Engineer: What makes this site chemically awkward to bind?

Analyst: It asks for several things at once. The target is the chemoreceptor glutamine deamidase CheD from an unclassified Rheinheimera, an enzyme that modifies bacterial chemotaxis receptors. Greasy and aromatic residues such as Trp16, Tyr23, Leu41 and Ile149 want to be covered, yet positively charged Arg18 and Lys21 sit among them, and polar loops carry Ser44 and Ser110. One small helical binder has to satisfy all of these. The effects on binding discussed here are inferred by computation; none has been observed in an experiment.

Engineer: Here are the two chains we start from.
Target, CheD: MMSSAPSDRDFANTAWSRPGKLYLQPGELYVGAGYPLIQTLLGSCVAVCASHSVSGHLAICHLVLPGGQGKVAADYRFANHSLPVLYRAVTQLAPAQHWQWRLFGGASISGERDYFAVGQQNLAAVAAFASKHQIRFCHSDTGGQQGRIIQLRQDGSFSLQYCGPSI
Starting binder: MEELKKLLQQIKDVQIQEFMMMFIAFKLKGKDLDEEIIEFMDENLEKTLEKQEGTEDYKIIQKILKILEKMSQ

The two are predicted to dock like this:
């Protein structure tokens, strides 16, 4: 028996949702079954996604930076804040191994001007978290120099479209 | 194209700069654009403009948009 999912509003700002769609913005986190379609746009940001198709639940966070100060509660822009919350919400519903995990983003949009390689730092933070919790990504599309538009659906399928010229 | 590049380099907020680079690339694709993706990208632009109202980056974004309008005519 699936336990009750947390309220959609407990995890994400849904201010610009549409009927049947959620446009997940940077620094937002969502876990729920309330939207048949979730869309997000990724440059150097990283999306960590999990789908539990049996229940129609989707989990996603949109990471902007790898770490932040520990005093900023519920600031899901930062990987060190959002990843533990996402993992806890996912595992409250079903064991982590029952979800299909996917990873997208982390591009170097500015090229050599990205002196601190924010995309790579975000990916490294996710890799460390995934290693700690033994999360295996069944699909990964990361890095490069193109942005990504991701569409996630309740049946566990996804679509990906690149934004920008190929190198 | 050089004018767009110069304007992009003037954007201070890194996330805004990244978005505008992706938006320009999206708009310059031409035919066969997915209507749902067009709607999504237009909504992202609207939210970006709302957040940047009154900033220097807002002024730069407006210049970029004017150039894109002229290129579409």
């Amino acid at each position: 028996m699936m336990s009750s999912a947390p309220s959609d509003r407990d995890f994400a700002n849904t201010a610009w949702s549409r009927p049947g769609k959620l446009y997940l913005q940077p620094g937002e986190l969502y876990v729920g079954a309330g939207y048949p379609l979730i869309q997000t746009l990724l440059g150097s940001c990283v999306a960590v996604c999990a789908s539990h198709s049996v229940s129609g639940h989707l989990a996603i966070c949109h990471l902007v930076l790898p770490g932040g100060q520990g005093k900023v509660a519920a600031d899901y822009r930062f990987a060190n804040h959002s990843l533990p919350v996402l993992y806890r919400a996912v595992t409250q519903l079903a064991p982590a191994q029952h979800w299909q995990w996917r990873l997208f983003g982390g591009a170097s949009i500015s090229g050599e001007r990205d002196y601190f390689a924010v995309g790579q730092q975000n990916l490294a933070a996710v890799a460390a978290f995934a290693s700690k919790h033994q999360i295996r990504f069944c699909h990964s599309d990361t890095g490069g120099q193109q942005g990504r538009i991701i569409q996630l659906r309740q049946d566990g399928s996804f679509s990906l479209q690149y934004c920008g010229p190929s190198i | 194209m050089e004018e767009l590049k110069k304007l992009l380099q003037q954007i201070k907020d890194v996330q805004i700069q990244e978005f505008m680079m992706m938006f320009i690339a999206f708009k310059l694709k031409g035919k066969d654009l997915d209507e749902e993706i067009i709607e999504f990208m237009d909504e992202n632009l609207e939210k970006t403009l709302e957040k940047q109202e009154g900033t220097e980056d807002y002024k730069i974004i407006q210049k970029i948009l004017k150039i894109l309008e002229k290129m579409s005519q």

Engineer: The first round combines p.Glu18Asp and p.Ala25Val on helix 2 with p.Phe40Arg on helix 3. Suppose all three are present. Is this predicted to be a poorer binder of the target?

Analyst: Yes, a far poorer one by prediction, so the baseline stays as it is. In the baseline, Glu18 hydrogen-bonds to target Ser44, Ala25 packs against Gly164, and Phe40 covers Tyr23, Leu41 and Ile149. The variant has no reliable predicted placement, so its new contacts can't be read. Putting a charge where Phe40 meets greasy residues is a plausible problem, but the round doesn't separate the three mutations.

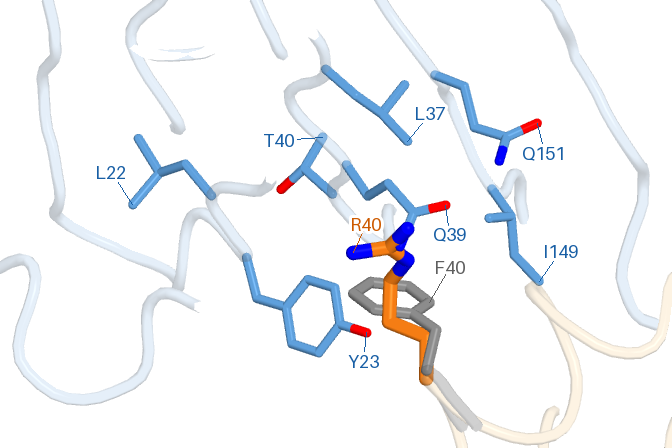
Close-up of p.Phe40Arg laid onto the earlier design's pose, with the old side chain gray, the new one orange and target residues, including Tyr23, Thr40 and Ile149, blue. Here and below, any dashes link polar atoms that lie close in one sampled model; the text follows the consensus of the predictions, so the two can differ.

Engineer: The next round has p.Gln15Leu and p.Ala25Phe on helix 2 and p.Glu36Arg on helix 3. Is this variant a gain or a loss for predicted binding?

Analyst: Seemingly a loss, and a large one; the baseline is unchanged. Gln15 only grazes target Val64, Ala25 rests on Gly164, and Glu36 forms a salt bridge with Lys21. With the mutations, the model again settles on no trustworthy arrangement. Arginine at 36 would set positive charge near positive Lys21, which may contribute, though the bulky phenylalanine is an equally open suspect.

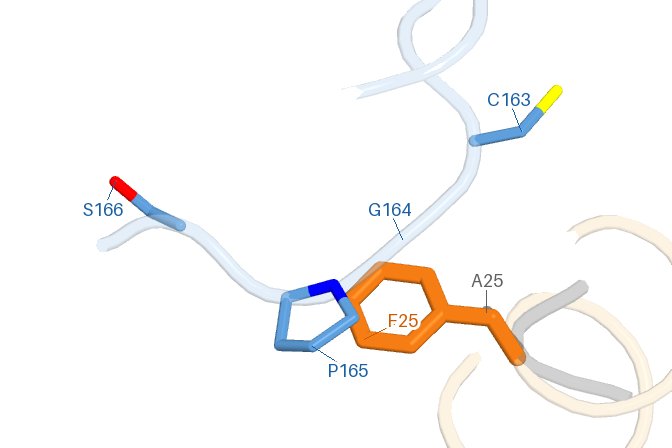
Close-up of p.Ala25Phe laid onto the earlier design's pose, with target residues Cys163, Gly164, Pro165 and Ser166.

Engineer: Now a single mutation on helix 3, p.Lys47Tyr. How should it rank against the baseline in predicted binding?

Analyst: Above it, so Tyr47 is carried forward into the new baseline. Lys47 packs on target Trp16; Tyr47 is modelled against Gln25 instead. Elsewhere, binder Ile37 picks up Gln161, while Lys29 loses its hydrogen bond to the backbone of Tyr162. A likely reason for the gain is that a broad, uncharged ring suits this surface better than a flexible charged chain.

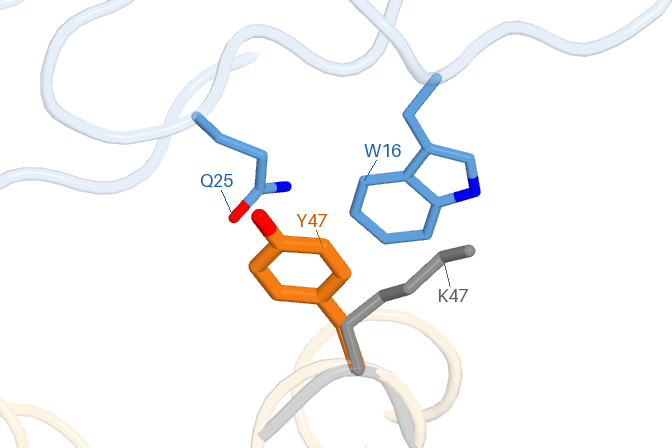
Close-up of p.Lys47Tyr, with target residues Trp16 and Gln25.

Engineer: This round joins p.Gln15Tyr and p.Glu18Ile on helix 2 to p.Glu39Leu on helix 3. Does predicted binding get worse or better?

Analyst: Worse, most likely, and by a wide margin; the baseline holds. Before the change, Gln15 packs on target Val64, Glu18 hydrogen-bonds to Ser44 and to its backbone, and Glu39 bridges to Lys21. Afterwards the predicted complex is too uncertain to interpret. Isoleucine and leucine can't replace the polar and charged contacts of the two glutamates, which may explain the loss, but the blame can't be divided.

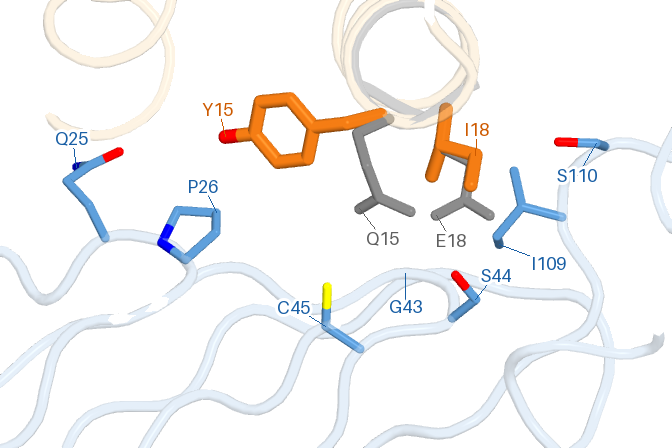
Close-up of p.Glu18Ile and p.Gln15Tyr laid onto the earlier design's pose, with target residues including Ser44, Ile109 and Ser110.

Engineer: Next is p.Glu36Leu alone, on helix 3. Is predicted binding lower or higher after it?

Analyst: Neither; it is essentially the same, and the baseline keeps Glu36. That glutamate has a salt bridge with target Lys21, a hydrogen bond to Gln39 and packing on Leu37. Leu36 only skims these residues, along with Gln151 and Arg153. Since losing the charged contact costs so little in the prediction, the bridge probably adds little net binding.

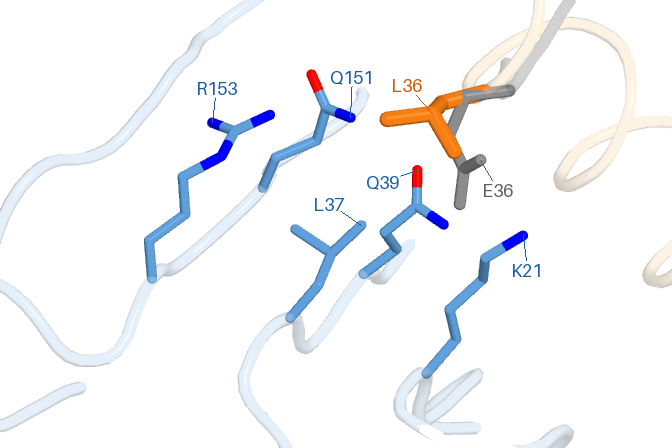
Close-up of p.Glu36Leu, with target residues Lys21, Leu37, Gln39, Gln151 and Arg153.

Engineer: Further along helix 3, p.Asn44Gln lengthens a side chain and keeps its amide. In which direction does predicted binding move?

Analyst: Upward, so Gln44 joins Tyr47 in the baseline. The contacts don't explain why: both Asn44 and Gln44 hydrogen-bond to target Gln25, and the only listed change elsewhere is a loss, Ile37's packing on Gln161. The extra length may make the same bond easier to hold, but that is a guess.

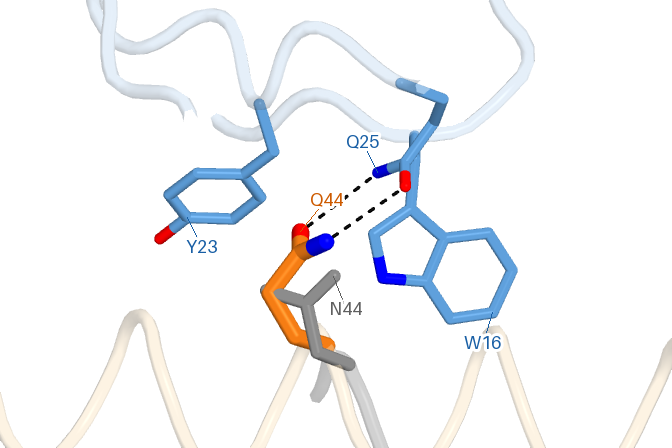
Close-up of p.Asn44Gln, with target residues Trp16, Tyr23 and Gln25.

Engineer: p.Ile11Leu sits in the loop between helices 1 and 2. Suppose it is present. Does the model expect a poorer binder?

Analyst: No, one about as good as before, so the baseline is unchanged. Neither Ile11 nor Leu11 keeps a stable contact with the target. The two side chains are also similar in size and greasiness, so a neutral prediction is unsurprising.

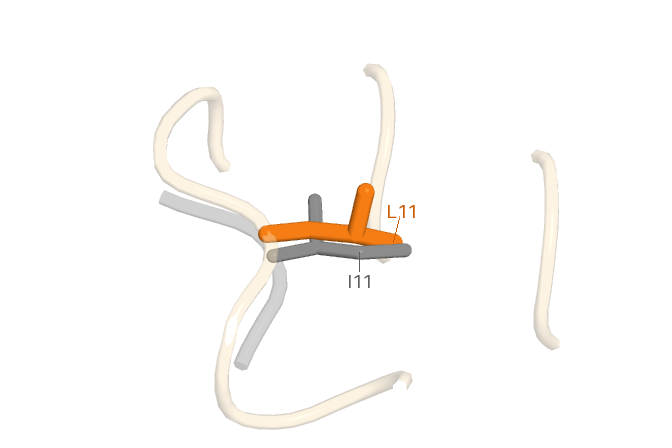
Close-up of p.Ile11Leu, where no target residue is close enough to be drawn.

Engineer: On helix 2, p.Gln17Tyr swaps an amide for an aromatic ring. Is it a gain or a loss for predicted binding?

Analyst: Seemingly neither; it is a wash, and Gln17 stays in the baseline. Gln17 grazes target Ser110, whereas Tyr17 packs on both Ser110 and Arg113. The larger contact brings no predicted benefit, perhaps because these polar residues offer a ring little greasy surface to cover.

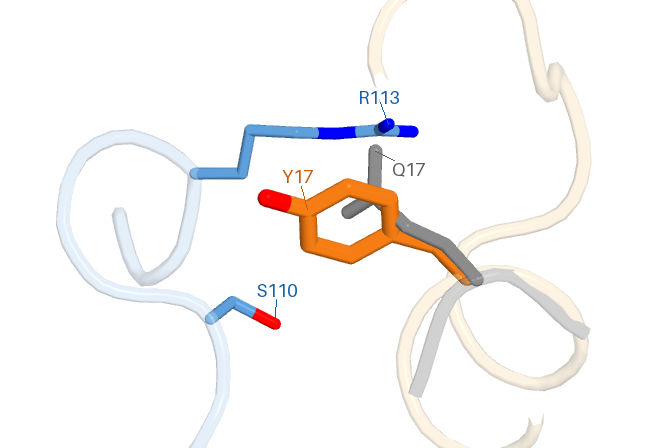
Close-up of p.Gln17Tyr, with target residues Ser110 and Arg113.

Engineer: Position 17 comes up again, with p.Gln17Leu alongside p.Ile11Leu in the loop and p.Lys70Arg on helix 4. How does this variant rank against the baseline?

Analyst: Level with it, by prediction, so nothing is carried forward. Leu17 packs on target Ser110 and Arg113, the backbone of Leu11 hydrogen-bonds to Arg113, and binder Leu4 gains packing on Ile167. Residue 70 has no stable target contact in either form. The added contacts look favorable, yet they don't explain the flat result; they may simply be weak.

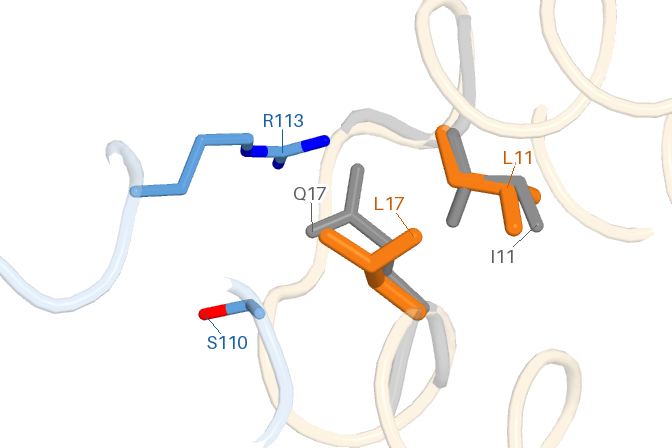
Close-up of p.Gln17Leu and p.Ile11Leu, with target residues Ser110 and Arg113.

Engineer: p.Glu18Arg now comes alone, reversing the charge on helix 2. Does predicted binding get better or worse?

Analyst: Worse, most likely, and far worse; Glu18 remains in the baseline. It hydrogen-bonds to target Ser44, both to the residue and to its backbone, and packs on Ser44 and Ile109. With Arg18 the model no longer commits to a binding arrangement. As this is the only mutation, the loss belongs to position 18. Arginine is longer and oppositely charged, so it probably can't reproduce glutamate's fit.

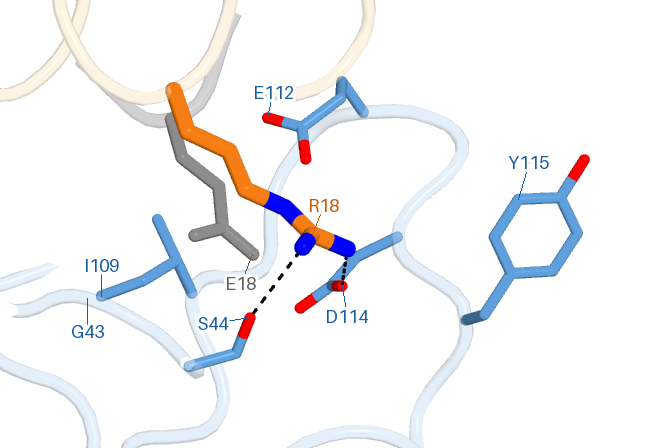
Close-up of p.Glu18Arg, with target residues including Ser44, Ile109 and Asp114.

Engineer: On helix 3, p.Ile37Asn replaces a greasy side chain with a polar one. Is predicted binding lower or higher?

Analyst: Neither; it is essentially unchanged, and the baseline keeps Ile37. Ile37 packs on target Ile149 and Gln151. Asn37 still packs on Ile149 and adds hydrogen bonds to Gln39, Gln151 and Gln161. Nearby, Phe26, Asp34 and the backbone of Glu36 gain contacts, while Lys5 loses Ile167. The new polar contacts probably offset the lost greasy surface.

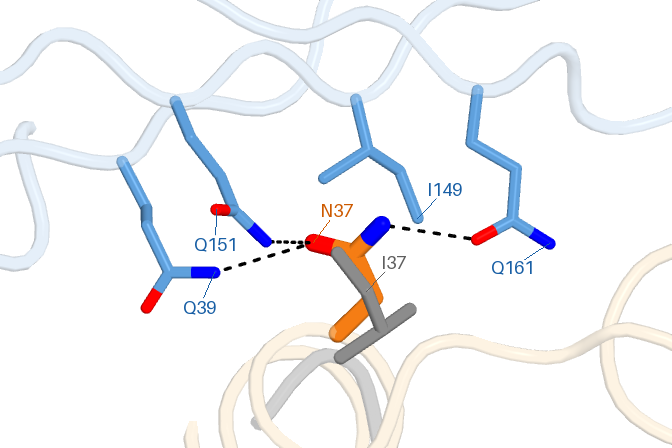
Close-up of p.Ile37Asn, with target residues Gln39, Ile149, Gln151 and Gln161.

Engineer: p.Ile24Val trims a side chain on helix 2. Which way does predicted binding go?

Analyst: No directional change, so the baseline stands. Neither residue holds a lasting contact with the target. The mutation is small, and both side chains are greasy, which fits a neutral result.

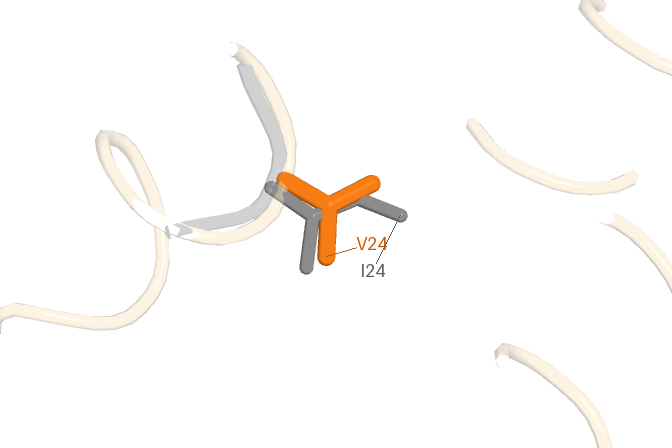
Close-up of p.Ile24Val, where no target residue is close enough to be drawn.

Engineer: Back on helix 3, suppose p.Phe40Ala is the only mutation. Is a poorer binder predicted?

Analyst: Yes, a far poorer one; the baseline keeps Phe40. Its ring packs on target Tyr23, Gln39, Thr40, Leu41 and Ile149, and Ala40 retains only Ile149. Some neighbors adjust: Glu39 exchanges Lys21 for Arg18, and Glu43 gains a hydrogen bond to Tyr23. That doesn't rescue the prediction. Alanine is probably too small to fill the space the ring occupies.

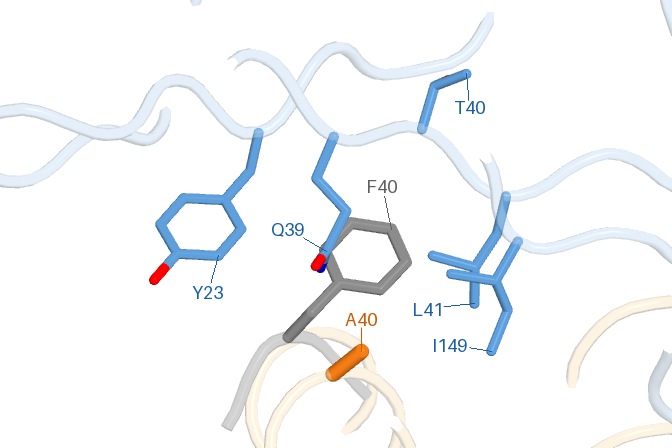
Close-up of p.Phe40Ala, with target residues Tyr23, Gln39, Thr40, Leu41 and Ile149.

Engineer: The next round changes three helix 3 positions: p.Ile37Asp, p.Met41Thr and p.Glu50Phe. Is that a gain or a loss for predicted binding?

Analyst: Seemingly a loss, and a large one, so the baseline is kept. Ile37 packs on target Ile149 and Gln151, Met41 on Leu41 and Ile149, and Glu50 on Trp16. The variant yields no dependable predicted complex. Neutral Asn37 is tolerated, so the charge of Asp37 beside greasy Ile149 is one suspect, but the shorter Thr41 and the new Phe50 can't be excluded.

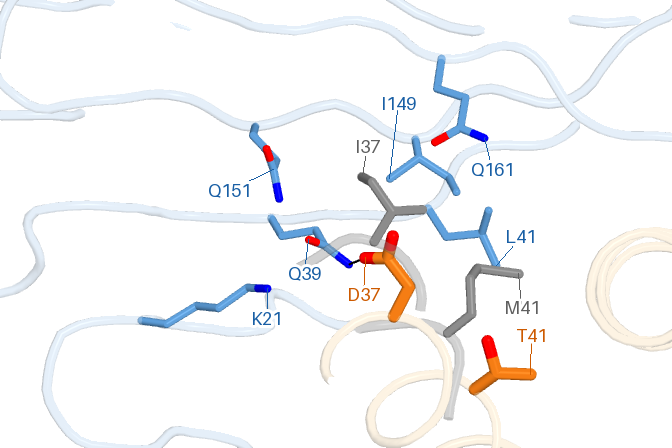
Close-up of p.Ile37Asp and p.Met41Thr, with target residues including Leu41, Ile149 and Gln151.

Engineer: This round pairs p.Ala25Gly and p.Leu28Ile on helix 2 with p.Glu50Lys on helix 3. Where does it rank against the baseline?

Analyst: Level with it, as predicted, so the baseline doesn't change. Ala25 packs on target Gly164, Pro165 and Ser166, and Gly25 keeps only light contact with Gly164 and Ser166. Residue 28 grazes Ser166 in both forms. Lys50 packs on Trp16 just as Glu50 does, which suggests that this contact doesn't depend on the sign of the charge.

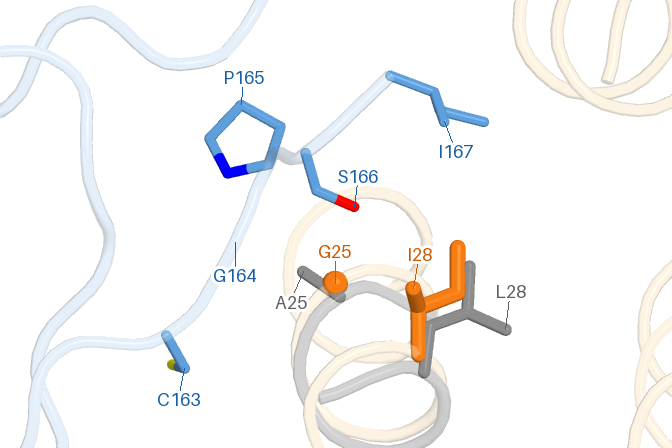
Close-up of p.Ala25Gly and p.Leu28Ile, with target residues including Gly164, Pro165 and Ser166.

Engineer: p.Lys51Arg, on helix 3, keeps the positive charge. Does predicted binding get worse or better?

Analyst: Most likely neither, and Lys51 stays in the baseline. Neither side chain has a stable target contact. Binder Lys5 loses its packing on target Ile167, with no visible penalty. Swapping one positive residue for another away from the interface would be expected to matter little.

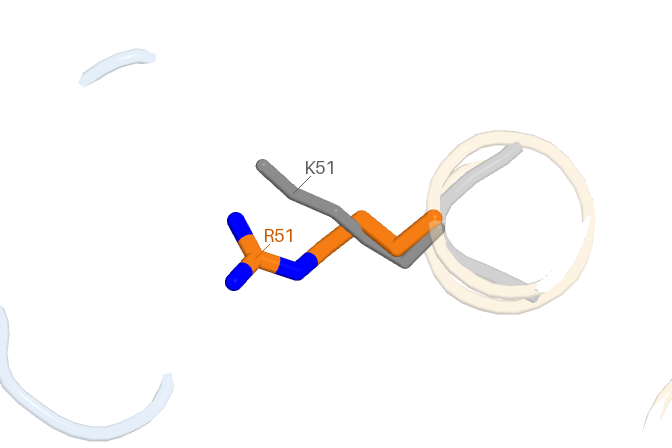
Close-up of p.Lys51Arg, where no target residue is close enough to be drawn.

Engineer: Now p.Lys5Glu on helix 1 comes with p.Gln15Asn and p.Glu18Lys on helix 2. Is predicted binding lower or higher?

Analyst: Lower, by a large margin; the baseline is unchanged. Lys5 packs on target Ile167, Gln15 on Val64, and Glu18 makes its hydrogen bonds to Ser44. The model gives no credible pose for the variant. Lys18 reverses the charge, as Arg18 does in its own round, so it is a strong suspect, though the other two mutations may add to the loss.

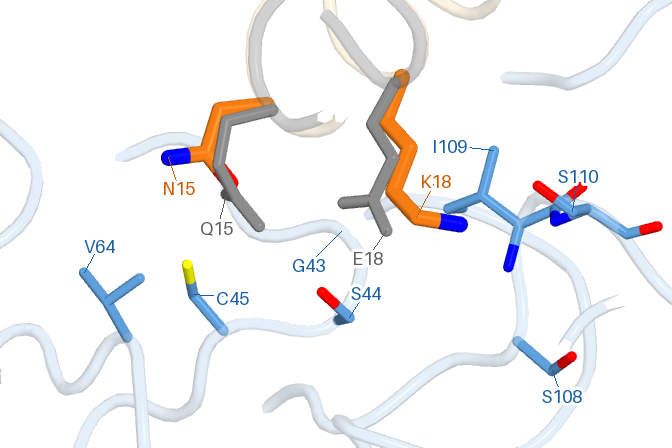
Close-up of p.Glu18Lys and p.Gln15Asn laid onto the earlier design's pose, with target residues including Ser44, Val64 and Ile109.

Engineer: The next variant has p.Val14Gln and p.Gln17Leu on helix 2 and p.Leu33Tyr in the loop before helix 3. In which direction does predicted binding move?

Analyst: Upward, so all three enter the baseline beside Gln44 and Tyr47. Val14 and Leu33 have no stable target contact, but Gln14 hydrogen-bonds to Ser110 and Tyr33 to the backbone of Tyr162. Leu17 packs on Ser110 and Arg113. Binder Leu4, Leu8 and Glu36 also gain contacts. New polar groups facing polar partners may help, but the gain belongs to the trio; Leu17 brought none in its earlier combination.

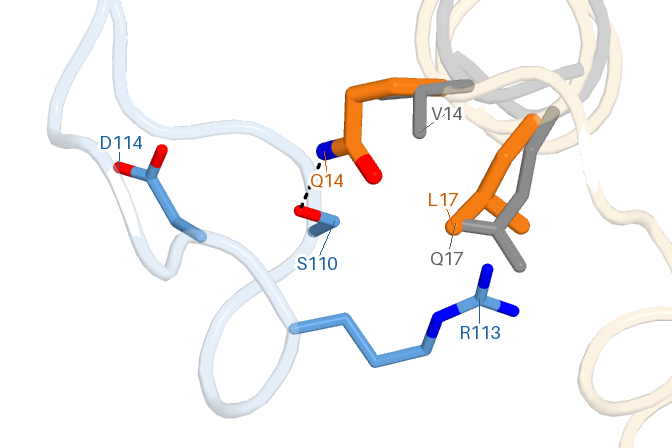
Close-up of p.Gln17Leu and p.Val14Gln, with target residues Ser110, Arg113 and Asp114.

Engineer: Suppose p.Met21Tyr on helix 2 is combined with p.Gln44Ala and p.Tyr47Phe on helix 3. Is this predicted to be a poorer binder?

Analyst: Yes, a poorer one, so the baseline stays. Met21 packs on target Ile109, Ser110 and Pro165; Tyr21 loses Pro165 but gains a backbone hydrogen bond to Ser166. Ala44 packs on Tyr23 and gives up the hydrogen bond to Gln25. Phe47 still packs on Trp16 and Gln25, and adds Tyr23. Gln15 also loses a hydrogen bond to Ser44. Lost polar contacts may outweigh the added packing, but no single mutation can be blamed.

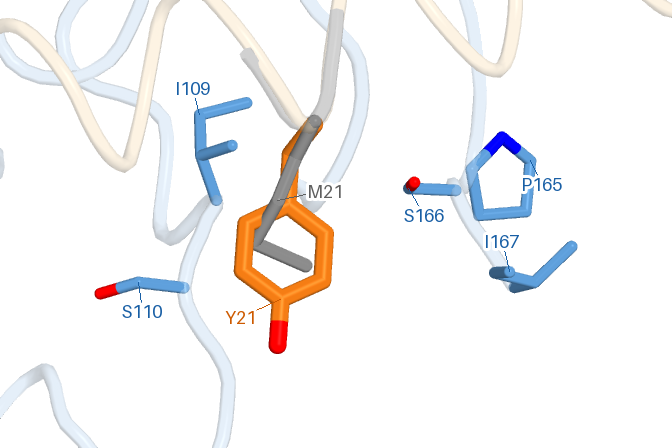
Close-up of p.Met21Tyr, with target residues including Ile109, Pro165 and Ser166.

Engineer: Which design stands at the end, and how does it differ from the start?

Analyst: The best is the baseline carrying p.Val14Gln, p.Gln17Leu, p.Leu33Tyr, p.Asn44Gln and p.Lys47Tyr. It is predicted to bind far better than the starting design, and its modelled interface is a confident one.
Final binder: MEELKKLLQQIKDQQILEFMMMFIAFKLKGKDYDEEIIEFMDEQLEYTLEKQEGTEDYKIIQKILKILEKMSQ

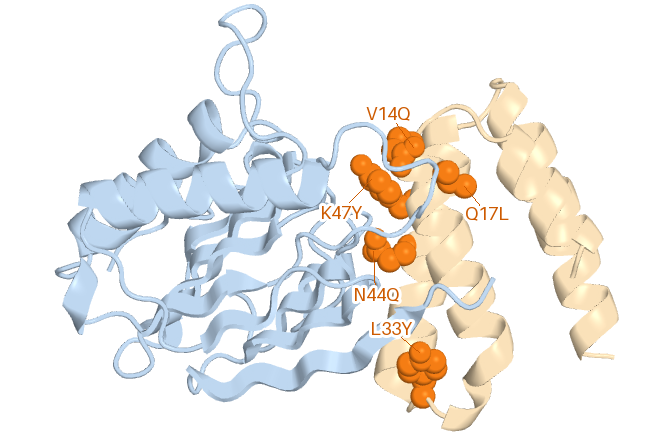
The whole final complex, with the target pale blue, the binder pale orange and the side chains that differ from the start shown as orange spheres.

Engineer: What does this target want from a binder?

Analyst: The predictions favor two anchors above all. Position 18 wants glutamate, hydrogen-bonded to target Ser44: arginine alone is ruinous in the model, and aspartate, isoleucine and lysine appear only in groups that fail. Position 40 wants a large aromatic such as phenylalanine over Tyr23, Leu41 and Ile149; alanine alone is far worse, and arginine sits in a failed group.

Around them, the predictions favor tyrosine over lysine at 47, near Trp16 and Gln25, and glutamine over asparagine at 44, facing Gln25. Gln14, Leu17 and Tyr33 are favored as a set, with no proof of which matters most. Position 25 is best kept small: glycine is tolerated in its group, while valine and phenylalanine occur only in failed ones.

Some positions are more forgiving. Position 37 accepts isoleucine or asparagine, but aspartate is doubtful. At 36, leucine does as well as glutamate, so the salt bridge to Lys21 seems dispensable there; arginine remains suspect. Glu39 also bridges to Lys21, and its only replacement, leucine, falls in a failed group, so keeping it is the cautious choice.

What to avoid, then, is disturbing Glu18 or shrinking Phe40. It is also unwise to count contacts as gains in themselves: at position 17, tyrosine touches more of the target than glutamine, yet it is predicted to bind no better.